Side-chain edits in a minibinder for a glycerol-3-phosphate responsive antiterminator

A surface that mixes nonpolar side chains with charges of both signs poses a double problem: a binder must cover the former without stranding the latter. The target here is such a surface on the glycerol-3-phosphate responsive antiterminator from Eubacteriales, and the binder is a helical, 89-residue protein. All structures and outcomes reflect a computational model's reading of the interface, not laboratory measurements.

Target sequence: MNQEFVEALERNPVIAAIFDSSDLEEALASPCEVIFLLSGNICELKELIHRVHAAGKKMYIHIDLLEGVANDRSAIQFLKTHFYPDGIITTKAVVAKHAREEGVFVIQRFFLLDSKSYETVRKTVKNGDADAIEILPGILPEIIHQISQCSSVPVIAGGLIRTKKNAMDSLAMGAMGVSTSCKTLWNM

Starting binder: SDDEADQREFLAIRVTNFVERHYEAFGKNPEEARRIIDKLIEGYKNYSPGDLRLLIELYEEVRDELPPEEASRRRMIEYLIRKIEELLQ

This is the structural model for those sequences.
Amino acid sequence: MNQEFVEALERNPVIAAIFDSSDLEEALASPCEVIFLLSGNICELKELIHRVHAAGKKMYIHIDLLEGVANDRSAIQFLKTHFYPDGIITTKAVVAKHAREEGVFVIQRFFLLDSKSYETVRKTVKNGDADAIEILPGILPEIIHQISQCSSVPVIAGGLIRTKKNAMDSLAMGAMGVSTSCKTLWNM
Amino acid sequence: SDDEADQREFLAIRVTNFVERHYEAFGKNPEEARRIIDKLIEGYKNYSPGDLRLLIELYEEVRDELPPEEASRRRMIEYLIRKIEELLQ
Repeated sequence: MNQEFVEALERNPVIAAIFDSSDLEEALASPCEVIFLLSGNICELKELIHRVHAAGKKMYIHIDLLEGVANDRSAIQFLKTHFYPDGIITTKAVVAKHAREEGVFVIQRFFLLDSKSYETVRKTVKNGDADAIEILPGILPEIIHQISQCSSVPVIAGGLIRTKKNAMDSLAMGAMGVSTSCKTLWNM
Repeated sequence: SDDEADQREFLAIRVTNFVERHYEAFGKNPEEARRIIDKLIEGYKNYSPGDLRLLIELYEEVRDELPPEEASRRRMIEYLIRKIEELLQ
């Protein structure tokens, strides 16, 4: 397990999720130590990562949603050696596997729609196919609890986290962190 | 106020989660436990004095609830409390 990711979330478990560079200044001014970039393009990426690192913070990039970058093994290696992100986020198991083979920290995102998607999460945490997982929606504390009890990797709650209670309920039930685009929660 | 009660609950959850996550290291591997605590303390240096005092109170509650035989875990929580107290000076 990557100790840097866990250590950052122990210092502050609220993750600032941003969709474009206009939100970065506010995220950097907040107590959040971890930032998720959930939209963007390769032209701005190097500067965004530089600003995050200059502030002593960590940035994880949703590669599936990054304009101008493929998500094959070569693209992952290119990001690692030229941009130095702290890790990547993907919904795709094959991308997560490539990232781990290249030594890139990977967070795999899961949308919990039914019993089948739940069992896929359990298999992923059992097989060690990702370095961390994110569960959406992030407002299902009982499900967070069940997954956290069988997971050897950090579990992140994301999606629909809009109140302090939403965040605290998932953290209390075993989430290592909570991802939110709600700026008032970044200052918790 | 509600904001102050929420802040206390938030910090309490984080204190509880941190101690539980590292329960084995605190009992069996004091060098690893100190390393883990030192990394946490790096984040606390930017906290307000009020939040630091709340953290001390919360860690004291966890320490005081430990079974008598958990001397190593008690010592590690005491180390953590001392590191927070140093930030207040």

Each step edits the baseline, the best design so far, and is compared with it.

Step 1 introduces Q7→F/E9→I/F10→N in the binder's first helix, and the binder is predicted to bind far more loosely. No reliable pose emerges. In the baseline, binder Q7 grazes target M188, E9 rests on target M168, and F10 lies against target P13, M168, L171 and M188. Putting a small amide into that nonpolar patch is a plausible cause, but the three edits cannot be separated.

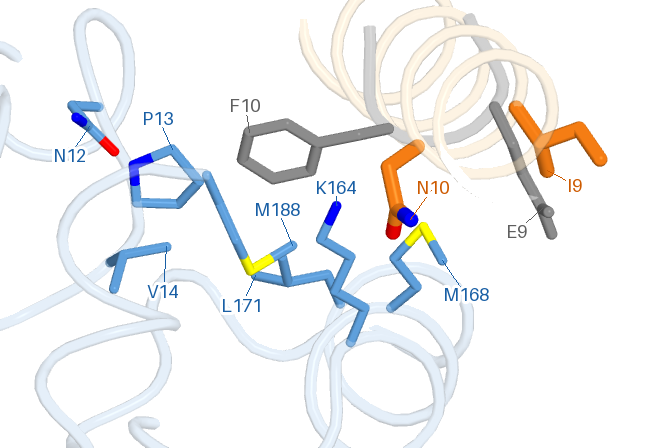
Binder F10→N/E9→I laid onto the earlier pose near target P13, M168, L171 and M188, with old side chains gray, new ones orange and target residues blue. The close-ups each come from a single predicted structure, whose polar contacts are dashed; some don't hold up in repeat predictions, and the text doesn't count them.

Step 2, F18→K in the same helix, leaves the binder far less ready to bind in the model. The ring of binder F18 lies against target E10, and the variant has no dependable pose. Lysine could in principle pair with glutamate, but a flexible chain probably replaces the broad ring poorly.

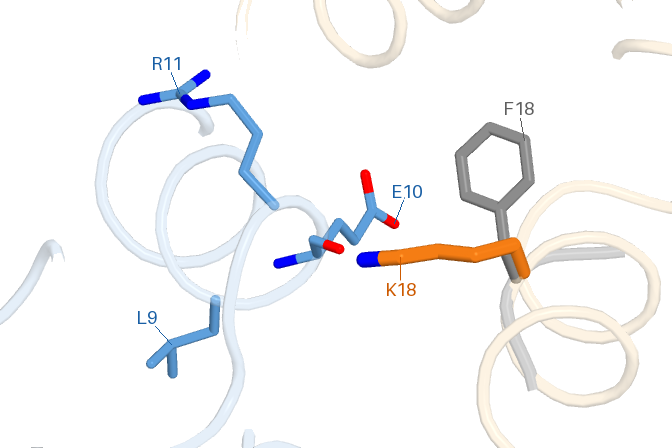
Binder F18→K laid onto the earlier pose near target L9, E10 and R11.

Step 3 gives the G43→S variant, predicted to associate less readily than the baseline. Binder G43, in the second helix, only brushes target R11 and E33. Serine packs against R11, while binder Y47, in a loop, loses its hydrogen bond to the R11 backbone. The added side chain may crowd a close approach.

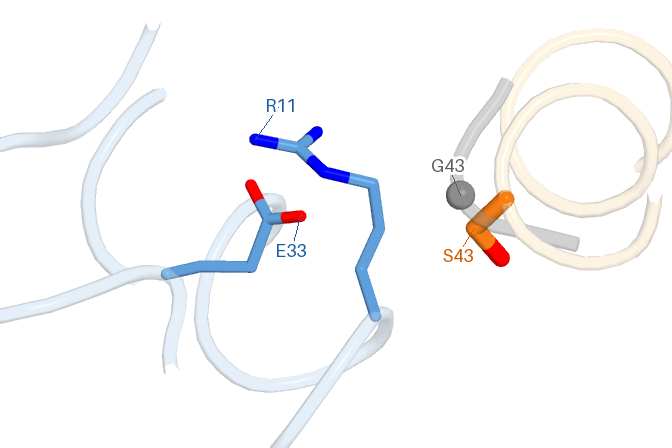
Binder G43→S with target R11 and E33.

With K39→E in step 4, the binder is expected to hold the target much more loosely. Binder K39, in the second helix, lies against target E7, and the variant finds no convincing pose. Repulsion between two carboxylates is the likely reason.

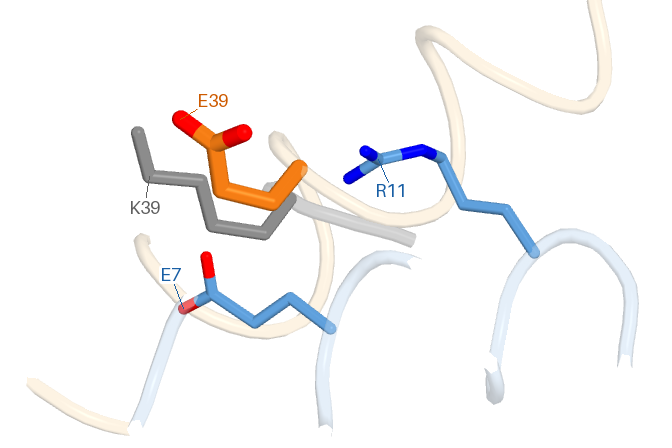
Binder K39→E with target E7 and R11.

Step 5 makes Q7→R, and the binder is now predicted to bind more readily. Where glutamine only skims target M188, the longer arginine hydrogen-bonds to its backbone, which probably helps secure this end of the first helix. Binder D6 also gains a salt bridge to target K164. The bond from binder Y47 to target R11 disappears here too, so it seems dispensable. R7 enters the baseline.

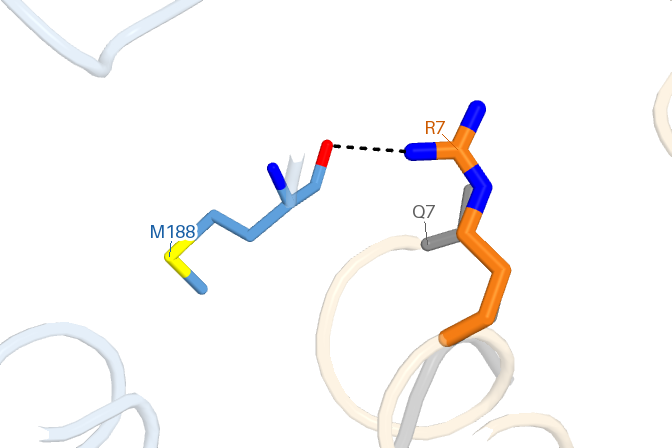
Binder Q7→R with target M188.

In step 6, the E9→R variant associates more readily than the baseline in the prediction. Arginine keeps the packing that binder E9 makes on target M168 and adds a salt bridge to target D169. Matching that acid with a base apparently outweighs the loss of the bridge between binder D6 and target K164. R9 is carried forward alongside R7.

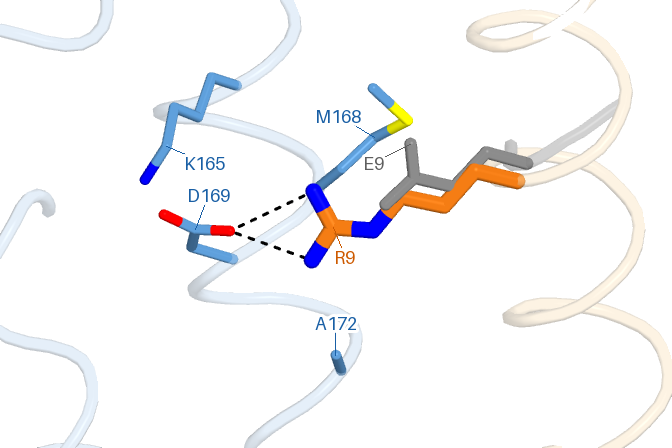
Binder E9→R with target K165, M168, D169 and A172.

Once I13→T is introduced in step 7, predicted binding is far looser. Binder I13, in the first helix, sits against target M168, L171 and A172, and the variant lacks a credible pose. Threonine is also branched, but it is shorter and carries a hydroxyl, so it probably fits this nonpolar surface poorly.

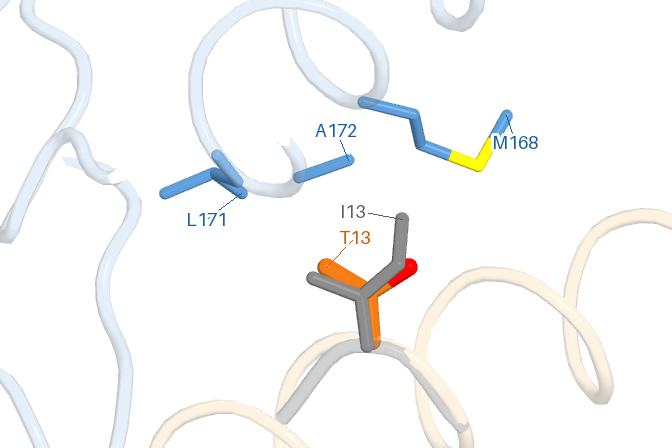
Binder I13→T with target M168, L171 and A172.

Step 8 combines D6→R/R9→K/H22→F in the first helix, and the binder is expected to bind much less readily. No pose is assigned with confidence. Arginine at binder position 6 would face the like charge of target K164, lysine at 9 has less reach toward target D169, and phenylalanine cannot reproduce the hydrogen bond from binder H22 to target E10. Any of these could contribute.

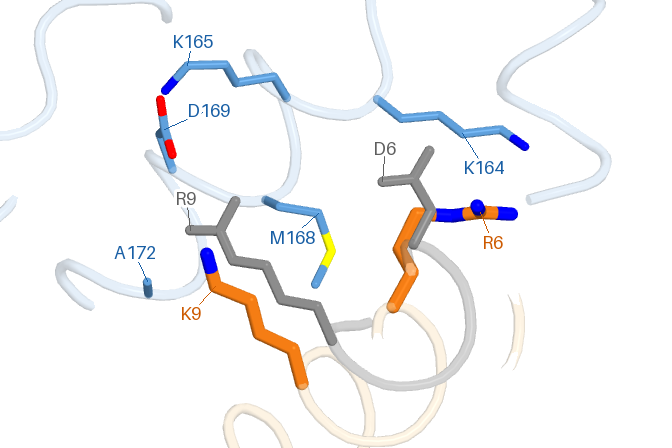
Binder R9→K/D6→R with target K164, K165, M168, D169 and A172.

The K45→P variant of step 9 is predicted to associate about as readily as the baseline. Neither residue at this second-helix position makes a lasting target contact, although binder K39 gains a backbone hydrogen bond with target R11. Proline often disrupts helices, yet it seems tolerated here. The edit is not kept.

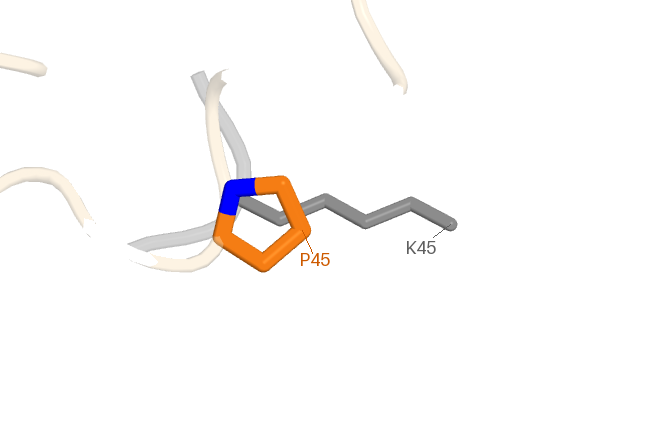
Binder K45→P, with no target residue near enough to draw.

With R9→D/I13→L/H22→Y in step 10, the modelled binding is much looser. The variant has no trustworthy pose. Aspartate would set an acid against target D169, leucine changes the shape offered to target M168, L171 and A172, and tyrosine puts a larger ring beside target E10. Their individual effects are unresolved.

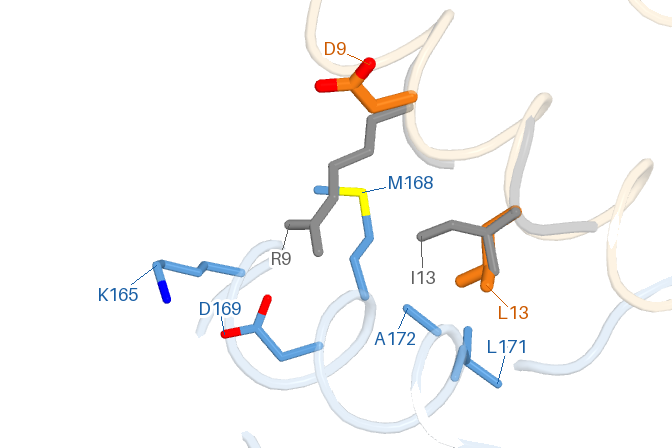
Binder I13→L/R9→D laid onto the earlier pose near target M168, D169, L171 and A172.

Step 11 applies F10→I/I13→Y/H22→A, and the binder is predicted to bind far less readily. Its placement is again uncertain. Binder F10, which in this baseline also reaches target V14, loses its ring, position 13 grows considerably, and alanine cannot hydrogen-bond to target E10. The nonpolar patch may demand particular shapes, although no single edit can be blamed.

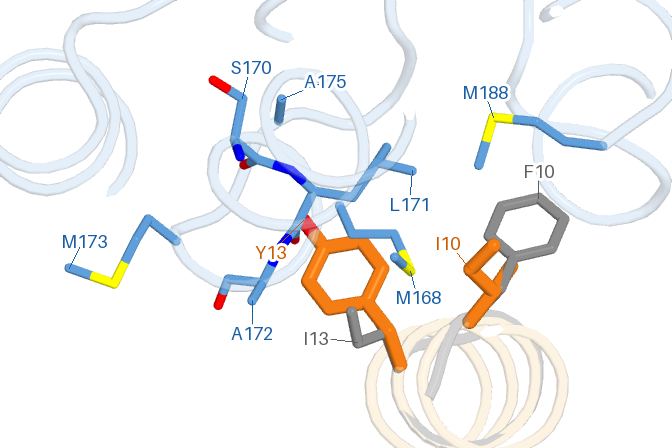
Binder F10→I/I13→Y laid onto the earlier pose near target M168, L171, A172 and M188.

In step 12, the R21→K variant is computed to associate much less readily than the baseline. Binder R21, in the first helix, packs on target E10 and M176 and forms a salt bridge with E10. Lysine keeps the M176 contact and touches target V6, but no longer engages E10. Since the charge is unchanged, arginine's reach and broad guanidinium group probably matter.

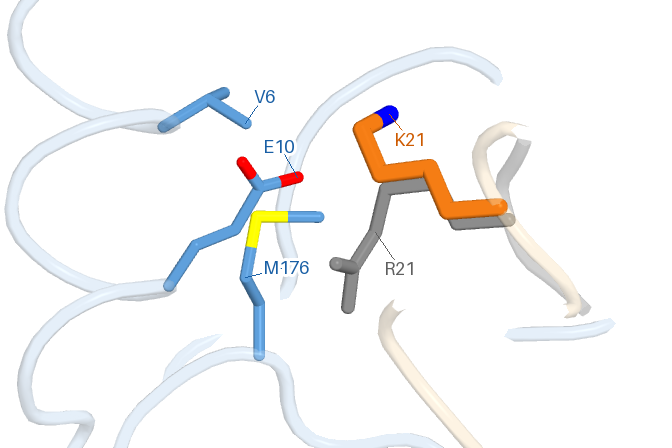
Binder R21→K with target V6, E10 and M176.

After F10→H in step 13, the binder is expected to bind far more loosely. It adopts a different pose, with histidine against target L65 rather than P13, V14, M168, L171 and M188. A smaller, polar ring apparently cannot anchor the helix on that patch, consistent with the earlier combined edits involving binder F10.

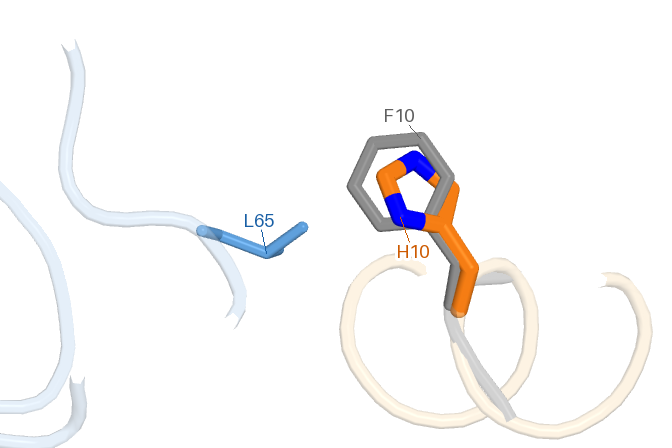
Binder F10→H with target L65, the old binder laid onto the new pose.

Step 14 repeats K39→E on the current baseline, and the binder is predicted to bind much less readily. Binder K39 by now forms a salt bridge with target E7. Glutamate pairs with target R11 instead but remains pressed close to the like charge of E7. This supports the repulsion inferred in step 4, which the new bridge does not appear to offset.

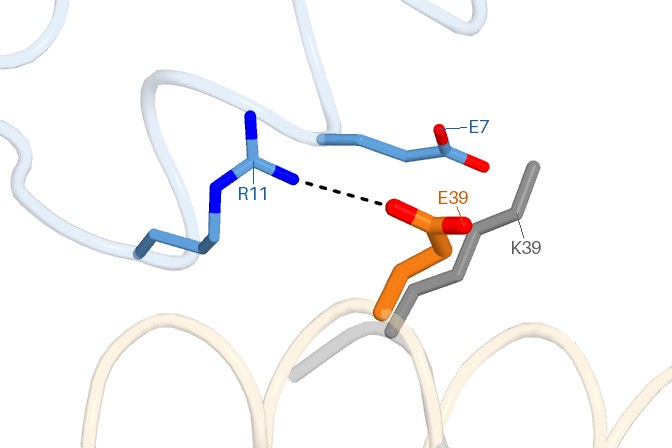
Binder K39→E with target E7 and R11.

The F18→R variant of step 15 is predicted to associate less readily than the baseline. Arginine trades the ring's packing on target E10 for a hydrogen bond to its backbone. Binder R21 also stops packing on E10, while binder D6 regains its bridge to target K164. Together with the lysine variant, this suggests that position 18 is better served by a ring than by a positive charge.

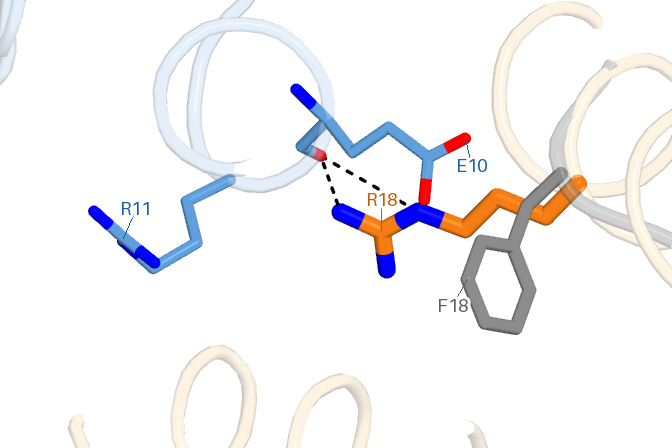
Binder F18→R with target E10 and R11.

With H22→D in step 16, the computed binding is far looser. Binder H22 both packs on and hydrogen-bonds to target E10, and the variant has no reliable pose. Aspartate probably removes the hydrogen-bond donor and repels the glutamate.

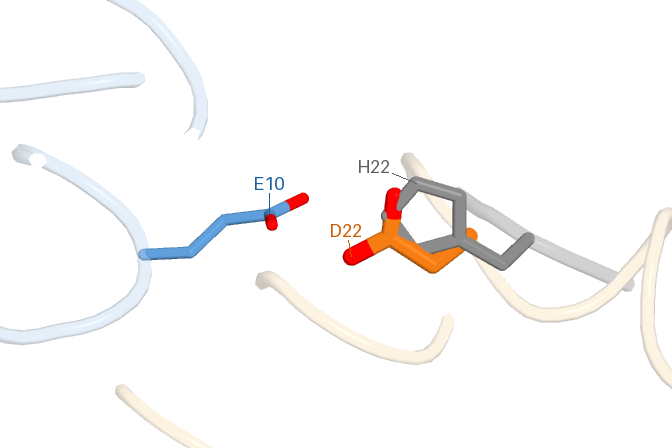
Binder H22→D laid onto the earlier pose near target E10.

Step 17 introduces R14→M/Y23→G/E65→S, and the binder is now predicted to bind more readily. At binder position 14, in the first helix, methionine keeps the packing on target P13 but gives up arginine's hydrogen bond to the target R11 backbone. Binder positions 23 and 65, in the first and third helices, make no persistent target contact before or after. Elsewhere, binder D6 bridges to target K164, K39 gains a backbone hydrogen bond with target R11, and L40 packs on R11. Removing a positive charge near R11 may help, but credit cannot be assigned to one edit. All three are kept.

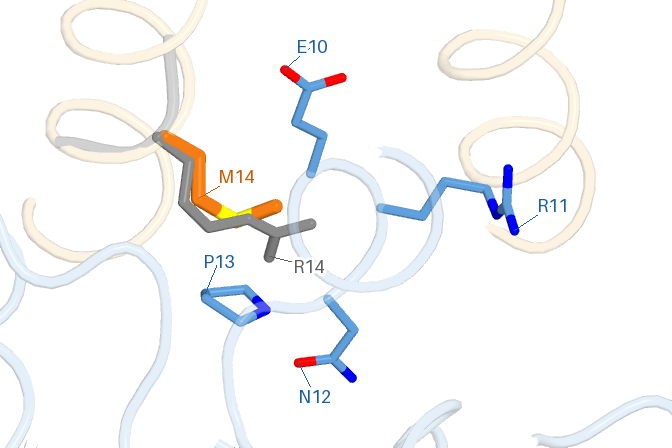
Binder R14→M with target E10, R11, N12 and P13.

The best design overall carries Q7→R/E9→R/R14→M/Y23→G/E65→S. It has a confidently modelled interface and is predicted to bind far better than the starting binder.

Final binder: SDDEADRRRFLAIMVTNFVERHGEAFGKNPEEARRIIDKLIEGYKNYSPGDLRLLIELYEEVRDSLPPEEASRRRMIEYLIRKIEELLQ

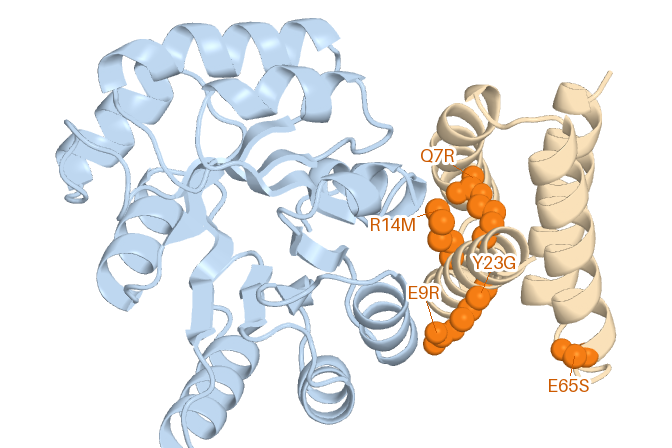
The final complex, with the target pale blue, the binder pale orange and side chains that differ from the start as orange spheres.

The predictions favor a nonpolar center on the binder's first helix, with F10 and I13 covering the patch around target P13, M168 and L171, and M14 compatible with its edge. Around it they favor arginines at binder positions 7 and 9, reaching the target M188 backbone and D169. Target E10 is best met by three binder residues together: the ring of F18, the guanidinium of R21 and the hydrogen-bonding H22. Binder K39 suits target E7. The final model also pairs binder D3 and D6 with target K164, N17 with the target L171 backbone and E32 with target Q3, although these contacts are not tested individually.

The predictions disfavor smaller, polar residues at binder positions 10 and 13, acids facing target E7 or E10, basic residues at 18, lysine at 21 and serine in place of G43.